Designing a minibinder against a MerR family transcriptional regulator

Our target is a MerR family transcriptional regulator from Candidatus Methanollivieraceae.

Target sequence: MFIRKRSSYPILKVEWEGERLISMQELSFRCKLHPEVIEHYVELDLISPIKYGEKGYLFRESAVDKVRIIQRLRRDLGVNLISAGIILDLLDEIDELKKEVSRLRKMR

Starting binder sequence: GLSASEQVQEKKDRGEKVSPELWEEFYEEHEKIQEEAEKLLAEIKEKAAAGDPKYQKLYKKQLVRWGKGEDSETFLAAIKKAIAEVEQ

Every structure here is computed, and every verdict on binding rests on a prediction about the interface rather than a measurement.

We begin with Trp23Tyr, in the binder's second helix. The starting design, our baseline, has no reliable placement on the target, so we cannot say what the tryptophan touches. Computed binding stays about level. The variant with the smaller ring has no dependable placement either, and we keep the baseline.

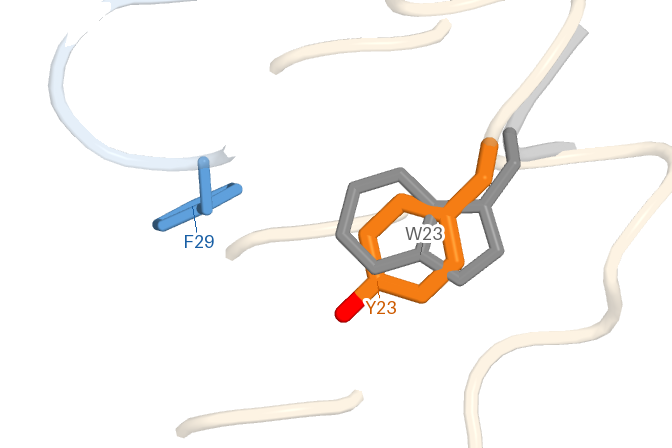
Trp23Tyr near the target's Phe29, with the old side chain in gray, the new one in orange and target residues in blue. In every panel, a dashed line is a polar contact in that particular model; the description keeps to bonds found in a majority of the models.

Next come Gly67Ser, in the third helix, and Asp71Gln, in the loop after it, again with no known contacts to lose. This variant ranks worse and is dropped. Adding a hydroxyl and removing a charge leave the docking uncertain, so no contacts can explain the decline.

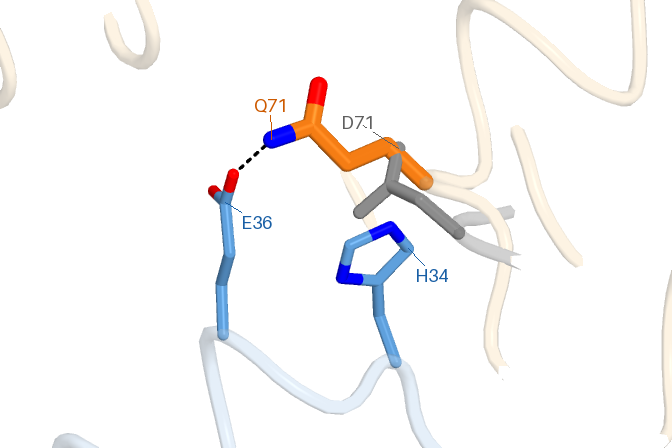
Asp71Gln with the target's His34 and Glu36.

Now consider Glu24Tyr, Phe26Tyr, Gln34Ser and Glu38Leu, all in the second helix of the still unplaced binder. The result is a predicted loss. The model cannot settle on a position for this variant either, and we set the edits aside without knowing which is responsible.

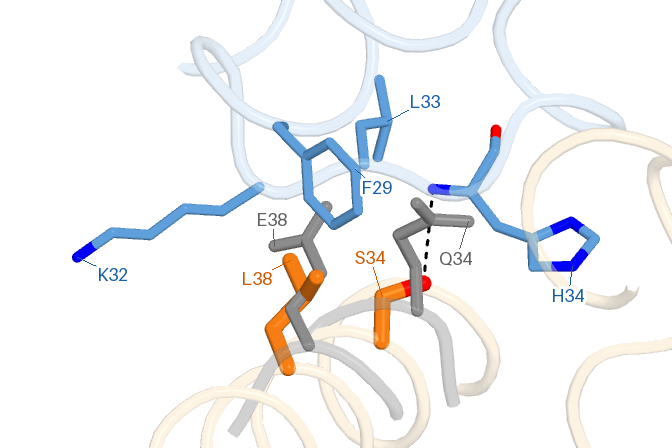
Gln34Ser and Glu38Leu with the target's Phe29, Lys32, Leu33 and His34.

The next variant pairs Val8Ile, in the first helix, with Gly67Phe. Neither old residue has an established partner. Computed binding goes up sharply, and this becomes the baseline. We now have a credible complex, in which Ile8 rests against the target's Phe29 and Phe67 lies among the target's Arg72, Leu73, Asp76 and Leu77. Where glycine offered no side chain, a ring can cover the leucines and the carbon stretch of the arginine. That is a plausible anchor, although the two edits arrive together.

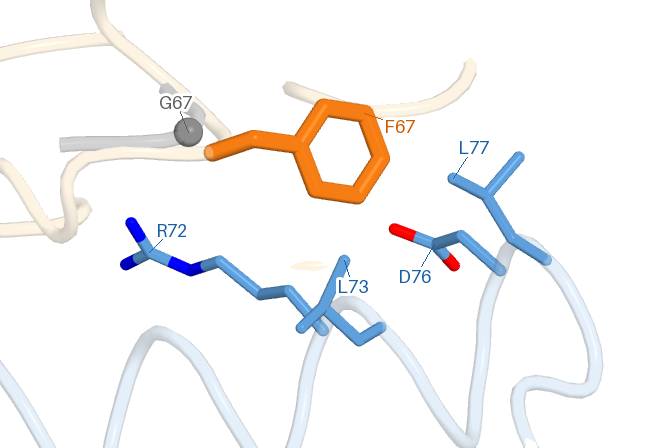
Gly67Phe with the target's Arg72, Leu73, Asp76 and Leu77.

With contacts to read, we turn to Gln34Tyr. The binder's glutamine hydrogen-bonds to the target's Gln71 and leans on its Arg75. The variant ranks about the same and is not kept. Tyrosine lies along the target's Gln71, Arg72 and Arg75 and hydrogen-bonds to Asp76, but the bond to Gln71 goes, as does the touch of the binder's Glu38 on Arg75. Perhaps the trade is simply even.

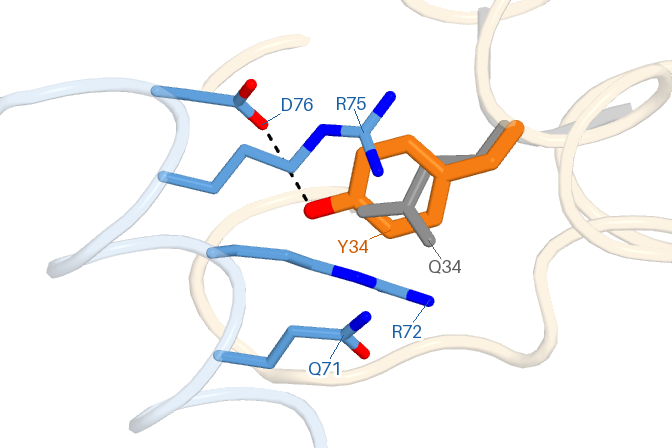
Gln34Tyr with the target's Gln71, Arg72, Arg75 and Asp76.

Gln34Tyr appears again, now with Ile8Val, Gln9Arg and Ile44Leu. Beforehand, the binder's Gln34 meets the target's Gln71 and Arg75, Ile8 sits against the target's Phe29, Gln9 grazes that ring, and Ile44 has no lasting contact. This is a better predicted binder, and all four edits carry forward. Tyr34 makes the same trade as before, Val8 still reaches Phe29, and neither Arg9 nor Leu44 holds a steady contact. The binder's Lys12 gains a hydrogen bond to the target's Gln25. We cannot assign the credit, but since the complex survives the return to valine, Phe67 looks like the source of the earlier jump.

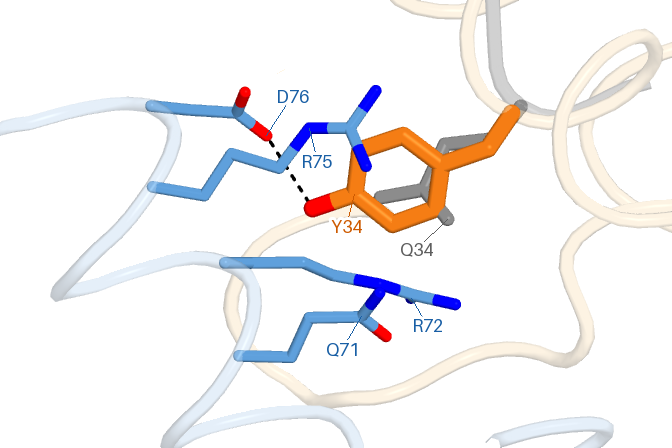
Gln34Tyr beside Gln71, Arg72, Arg75 and Asp76 of the target.

Take Phe26Tyr with Gly69Ser. The binder's Phe26 nestles against the target's Phe29 and Lys32, while the backbone of Gly69, in the loop, hydrogen-bonds to the target's Arg68. We get a large predicted loss, and the baseline stands. The binder no longer docks reliably. The hydroxyl may be unwelcome between those side chains, or the loop may need glycine's flexibility.

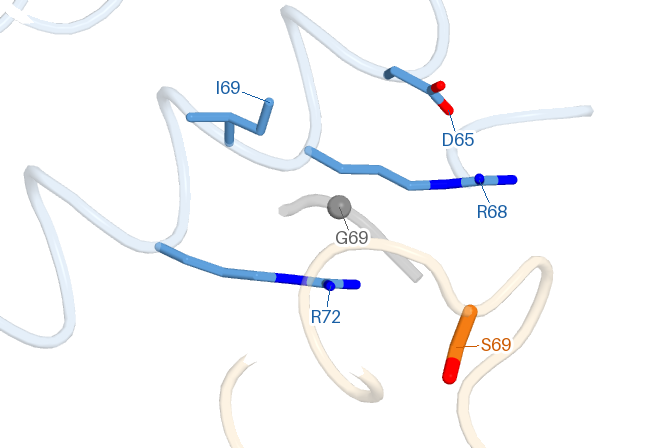
Gly69Ser with the target's Asp65, Arg68, Ile69 and Arg72.

Here we combine Lys12Glu, Glu24Ala, Phe26Tyr and Glu35Pro. The binder's Lys12 hydrogen-bonds to the target's Gln25, forms a salt bridge with its Glu26 and touches its Phe29. Our Glu24 hydrogen-bonds to the target's His34, Phe26 sits as just described, and Glu35 brushes the target's Arg75. Computed binding falls steeply, so none is kept. No trustworthy complex remains. Possible causes include an acid facing the target's Glu26 and a proline interrupting the second helix.

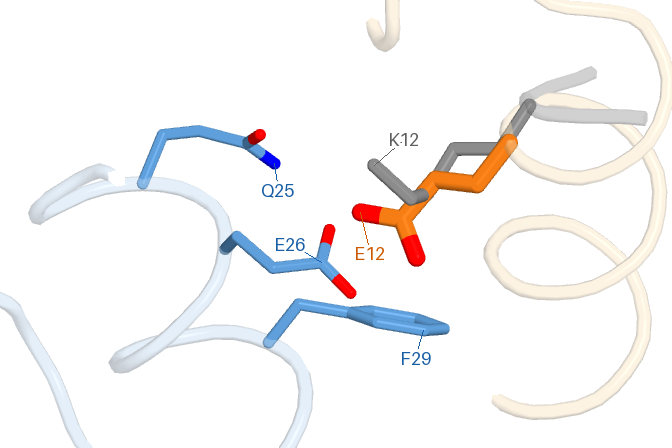
Lys12Glu with the target's Gln25, Glu26 and Phe29.

Next we have Phe26Leu, Tyr27Val, Phe67Val and Gly69Gln. The binder's Tyr27 hydrogen-bonds to the target's Ser28 and spreads over its Lys32, Leu33 and His34. Phe26 meets the target's Phe29 and Lys32, Phe67 covers the patch around its Leu73 and Leu77, and Gly69 bonds to its Arg68. The variant ranks far worse and is discarded. Its placement is uncertain too, probably because shrinking three aromatic side chains removes much of the fitted surface, though the loop edit may contribute.

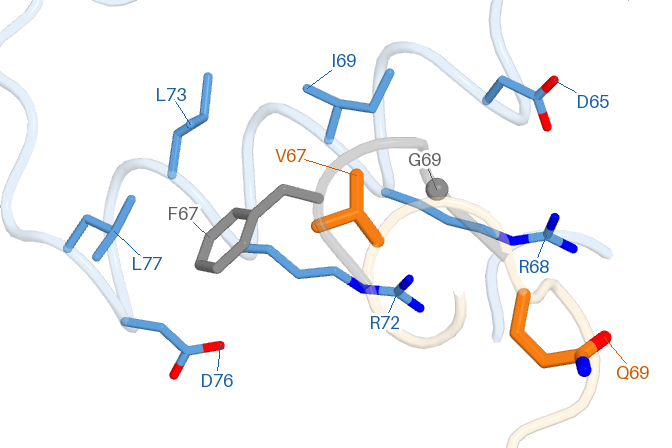
Phe67Val and Gly69Gln with the target's Arg68, Arg72, Leu73, Asp76 and Leu77.

Another set is Tyr27Phe, Tyr34Leu, Glu35Asp and Phe67His. In the baseline, Tyr27 bonds to the target's Ser28, Tyr34 and Phe67 both meet its Arg72 and Asp76, and Glu35 only skims its Arg75. This is a much poorer predicted binder, and we leave it behind. Phe27 keeps the ring contacts without the hydrogen bond, Leu34 reaches only Arg75, and His67 gives up the leucine patch for a hydrogen bond to Asp76. The binder shifts, loosening its hold on the target's Gln25 and Glu26. Asp35 gains a salt bridge with Arg75, but new polar links apparently cannot replace what is lost.

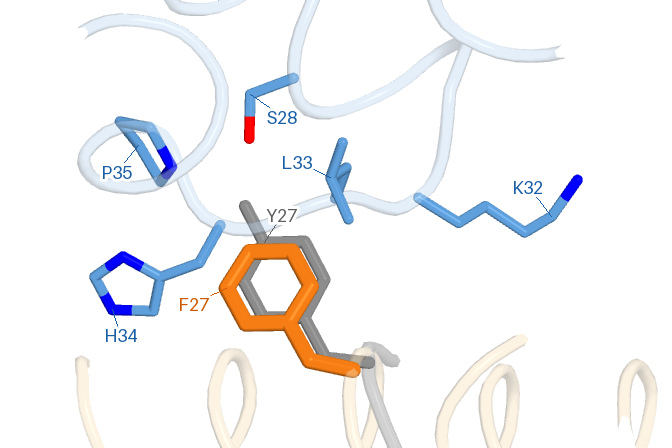
Tyr27Phe with the target's Ser28, Lys32, Leu33, His34 and Pro35.

Now we try Lys12Leu alone. Recall that this lysine bonds to the target's Gln25 and Glu26 and touches its Phe29. Computed binding goes up, giving us a new baseline. Leucine settles against Gln25 and Phe29, while the binder's Arg9 takes up a salt bridge with Glu26. The likely benefit is a nonpolar side chain beside the target's ring, with a neighbor supplying the charge pairing.

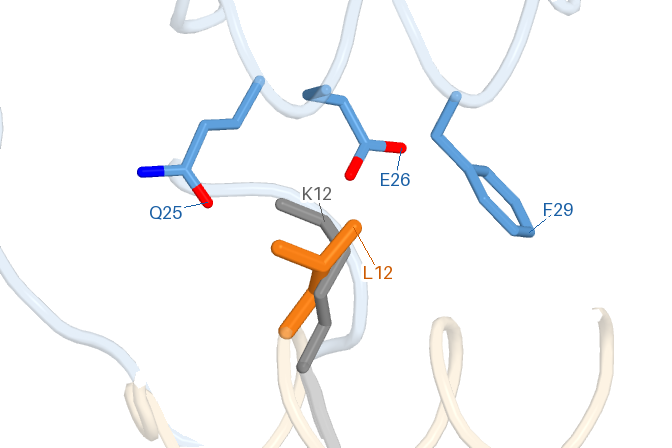
Lys12Leu with the target's Gln25, Glu26 and Phe29.

We move to Glu24Thr, Glu31Phe, Tyr34Met and Phe67Arg. The binder's Glu24 bonds to the target's His34, Glu31 forms a salt bridge with its Arg75, and Tyr34 and Phe67 cover the stretch from its Gln71 to Leu77. Together the edits are expected to hurt, and are dropped. Thr24 hardly reaches His34, while Phe31 and Met34 merely lean on Arg75. Arg67 pairs with Asp76 and touches Leu77 but leaves Arg72 and Leu73. The binder's Glu38 and Trp66 also lose contacts with Asp76. One new salt bridge seems a poor return for all that.

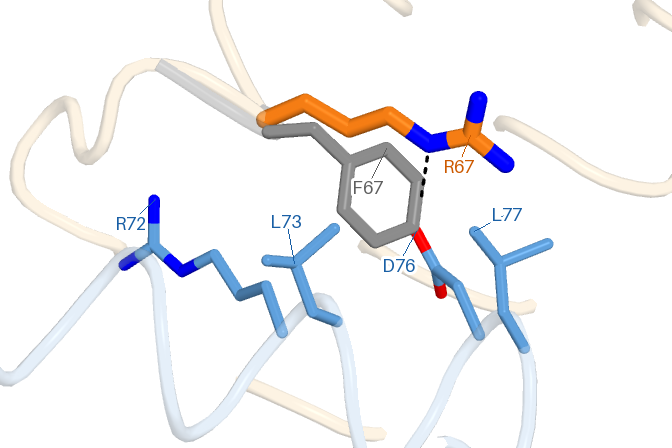
Phe67Arg with the target's Arg72, Leu73, Asp76 and Leu77.

Consider Ser5Glu, His30Asp, Tyr34Ile and Phe67Leu. Ser5 glances off the target's Phe29, His30 rests on its Lys32, and Tyr34 and Phe67 hold their places around its Arg72 and Asp76. The predicted loss is large, and the baseline stays. Glu5 and Asp30 both form salt bridges with Lys32, but Ile34 retains only Arg75, and Leu67 only Arg72 and Leu77. Hydrophobicity alone may be insufficient here, with the breadth of the rings mattering as well.

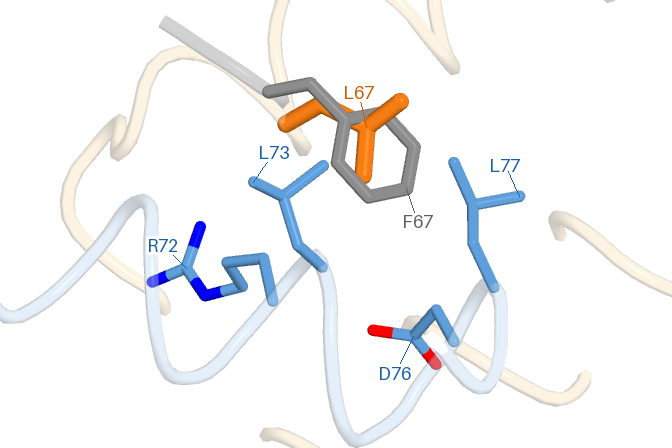
Phe67Leu with the target's Arg72, Leu73, Asp76 and Leu77.

Back in the first helix, we have Arg9Ile and Arg14Lys. Arg9 pairs with the target's Glu26 and lies against its Phe29, while Arg14 has no persistent partner. Computed binding drops a long way, and we keep both arginines. Ile9 still meets Phe29, but the salt bridge is gone and the binder's Leu12 slips off the target's Gln25. Since Lys14 also stays clear of the target, position 9 is the likelier cause, though it is not tested alone.

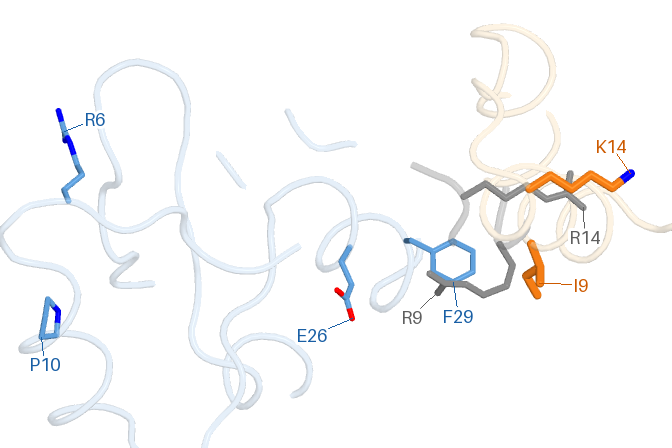
Arg9Ile and Arg14Lys with the target's Arg6, Pro10, Glu26 and Phe29.

The following variant carries Glu35Asp and Glu38Pro. Glu35 just brushes the target's Arg75, while Glu38 forms a salt bridge with that arginine and sits against the similarly charged Asp76. It ranks much worse and is set aside. Asp35 picks up a bridge to Arg75, and Pro38 still touches Asp76, so the contacts explain little. Proline cannot donate a backbone hydrogen bond, and may well strain the helix.

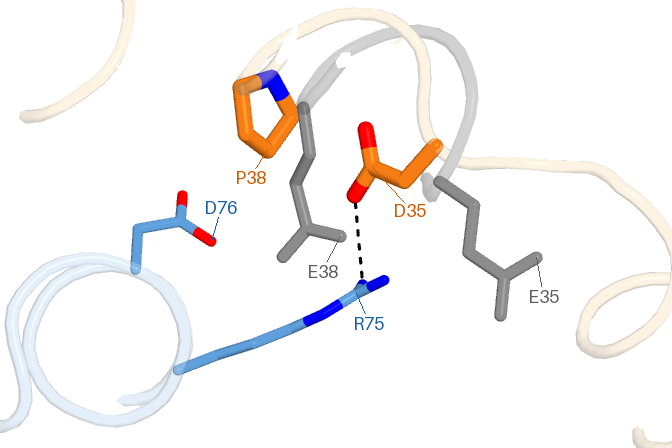
Glu38Pro and Glu35Asp with the target's Arg75 and Asp76.

Then come Arg14Glu and Gly69Glu. Arg14 holds no regular contact, and Gly69 makes its backbone bond to the target's Arg68. Computed binding goes down, so neither stays. Glu14 finds no partner, and the backbone of Glu69 bonds to the target's Arg72 instead. The binder's Asp71 loses its salt bridges to the target's Lys32 and Arg68. This suggests that glycine helps the loop present that aspartate, although the charge reversal at 14 could also matter.

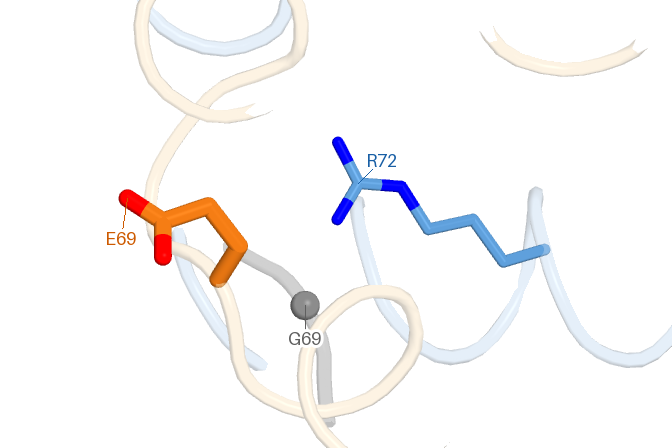
Gly69Glu with the target's Arg72.

Now take Ser5Ala, His30Tyr, Trp66Phe and Ala84Glu. Ser5 grazes the target's Phe29, His30 touches its Lys32, and Ala84, in the fourth helix, has no stable contact. Trp66 lies against the target's Arg72, bonds to it through the backbone, and hydrogen-bonds to Asp76. The combination is a poorer predicted binder and is not kept. Most contacts persist, but Phe66 lacks tryptophan's ring NH and cannot make the bond to Asp76. The binder's Arg9 also comes close to the target's positive Arg30. Either change could contribute.

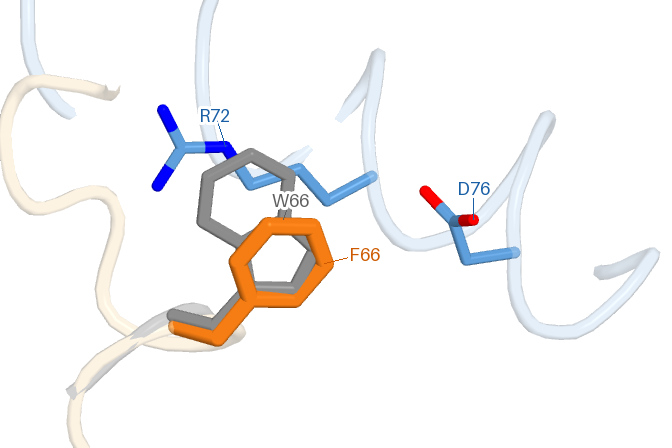
Trp66Phe with the target's Arg72 and Asp76.

We look at Phe67Trp by itself, replacing the ring that meets the target's Arg72, Leu73, Asp76 and Leu77. The edit is expected to hurt, so phenylalanine stays. Tryptophan touches the same residues, but the binder's Tyr34 loses its hydrogen bond to Asp76. The larger ring may disturb its neighbors without reaching anything new.

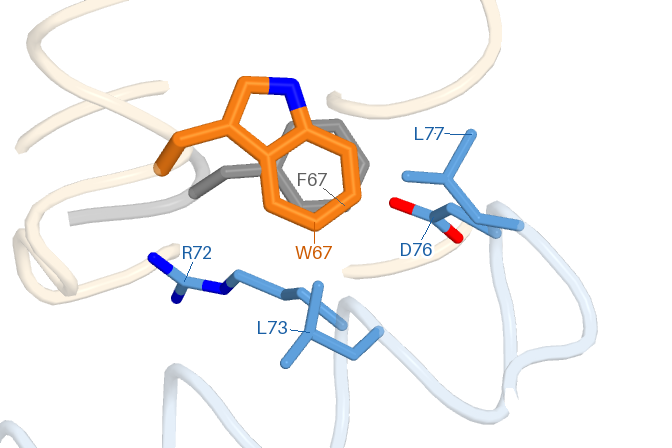
Phe67Trp with the target's Arg72, Leu73, Asp76 and Leu77.

Consider His30Arg, where the binder's histidine rests against the target's Lys32. This variant ranks worse, and the baseline holds. Arginine keeps the contact but puts a positive charge beside the lysine's, making repulsion the likely cost.

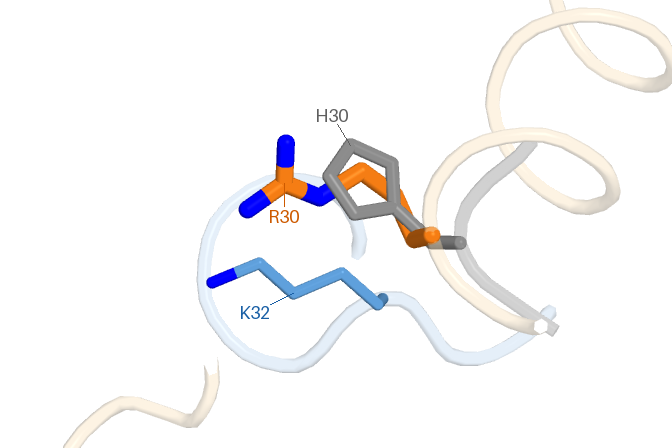
His30Arg with the target's Lys32.

The best design overall is therefore the baseline reached with Lys12Leu. It differs from the start by Gln9Arg, Lys12Leu, Gln34Tyr, Ile44Leu and Gly67Phe, and it is a far better predicted binder, with a confidently modelled interface.

Final binder sequence: GLSASEQVREKLDRGEKVSPELWEEFYEEHEKIYEEAEKLLAELKEKAAAGDPKYQKLYKKQLVRWFKGEDSETFLAAIKKAIAEVEQ

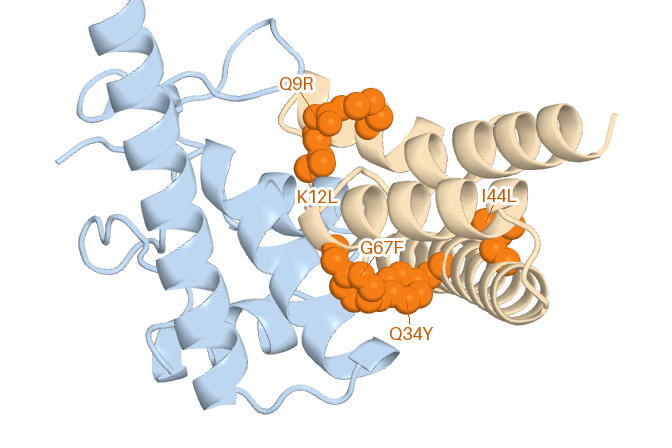
The whole final complex, with the target in pale blue, the binder in pale orange and side chains that differ from the start as orange spheres.

So what does this target want? The predictions favor covering two patches. At the target's Leu73 and Leu77, they favor phenylalanine at binder position 67. Tryptophan does worse there on its own, and valine, leucine, histidine and arginine appear only in poorer combinations. Nearby, the binder's Tyr34 and Trp66 offer rings that lie along the target's Arg72 and donate hydrogen bonds to its Asp76, although tyrosine alone brings no predicted gain over glutamine.

At the target's Phe29, the predictions favor nonpolar company from the binder's Val8, Leu12, Trp23 and Phe26, with Leu12 the best supported. Next door, the binder's Tyr27 covers the target's Lys32, Leu33 and His34 and bonds to its Ser28. Polar partners complete the fit: our Arg9 for the target's Glu26, our Glu24 for its His34, our Glu31 and Glu38 for its Arg75, and our Asp71 for its Lys32 and Arg68, with Gly69 probably shaping the loop.

The predictions argue against a positive charge at binder position 30. More tentatively, because these edits come in groups, they argue against proline in the second helix, replacing Phe26 or Gly69, and giving up the aromatic contacts, even when a new salt bridge comes in exchange.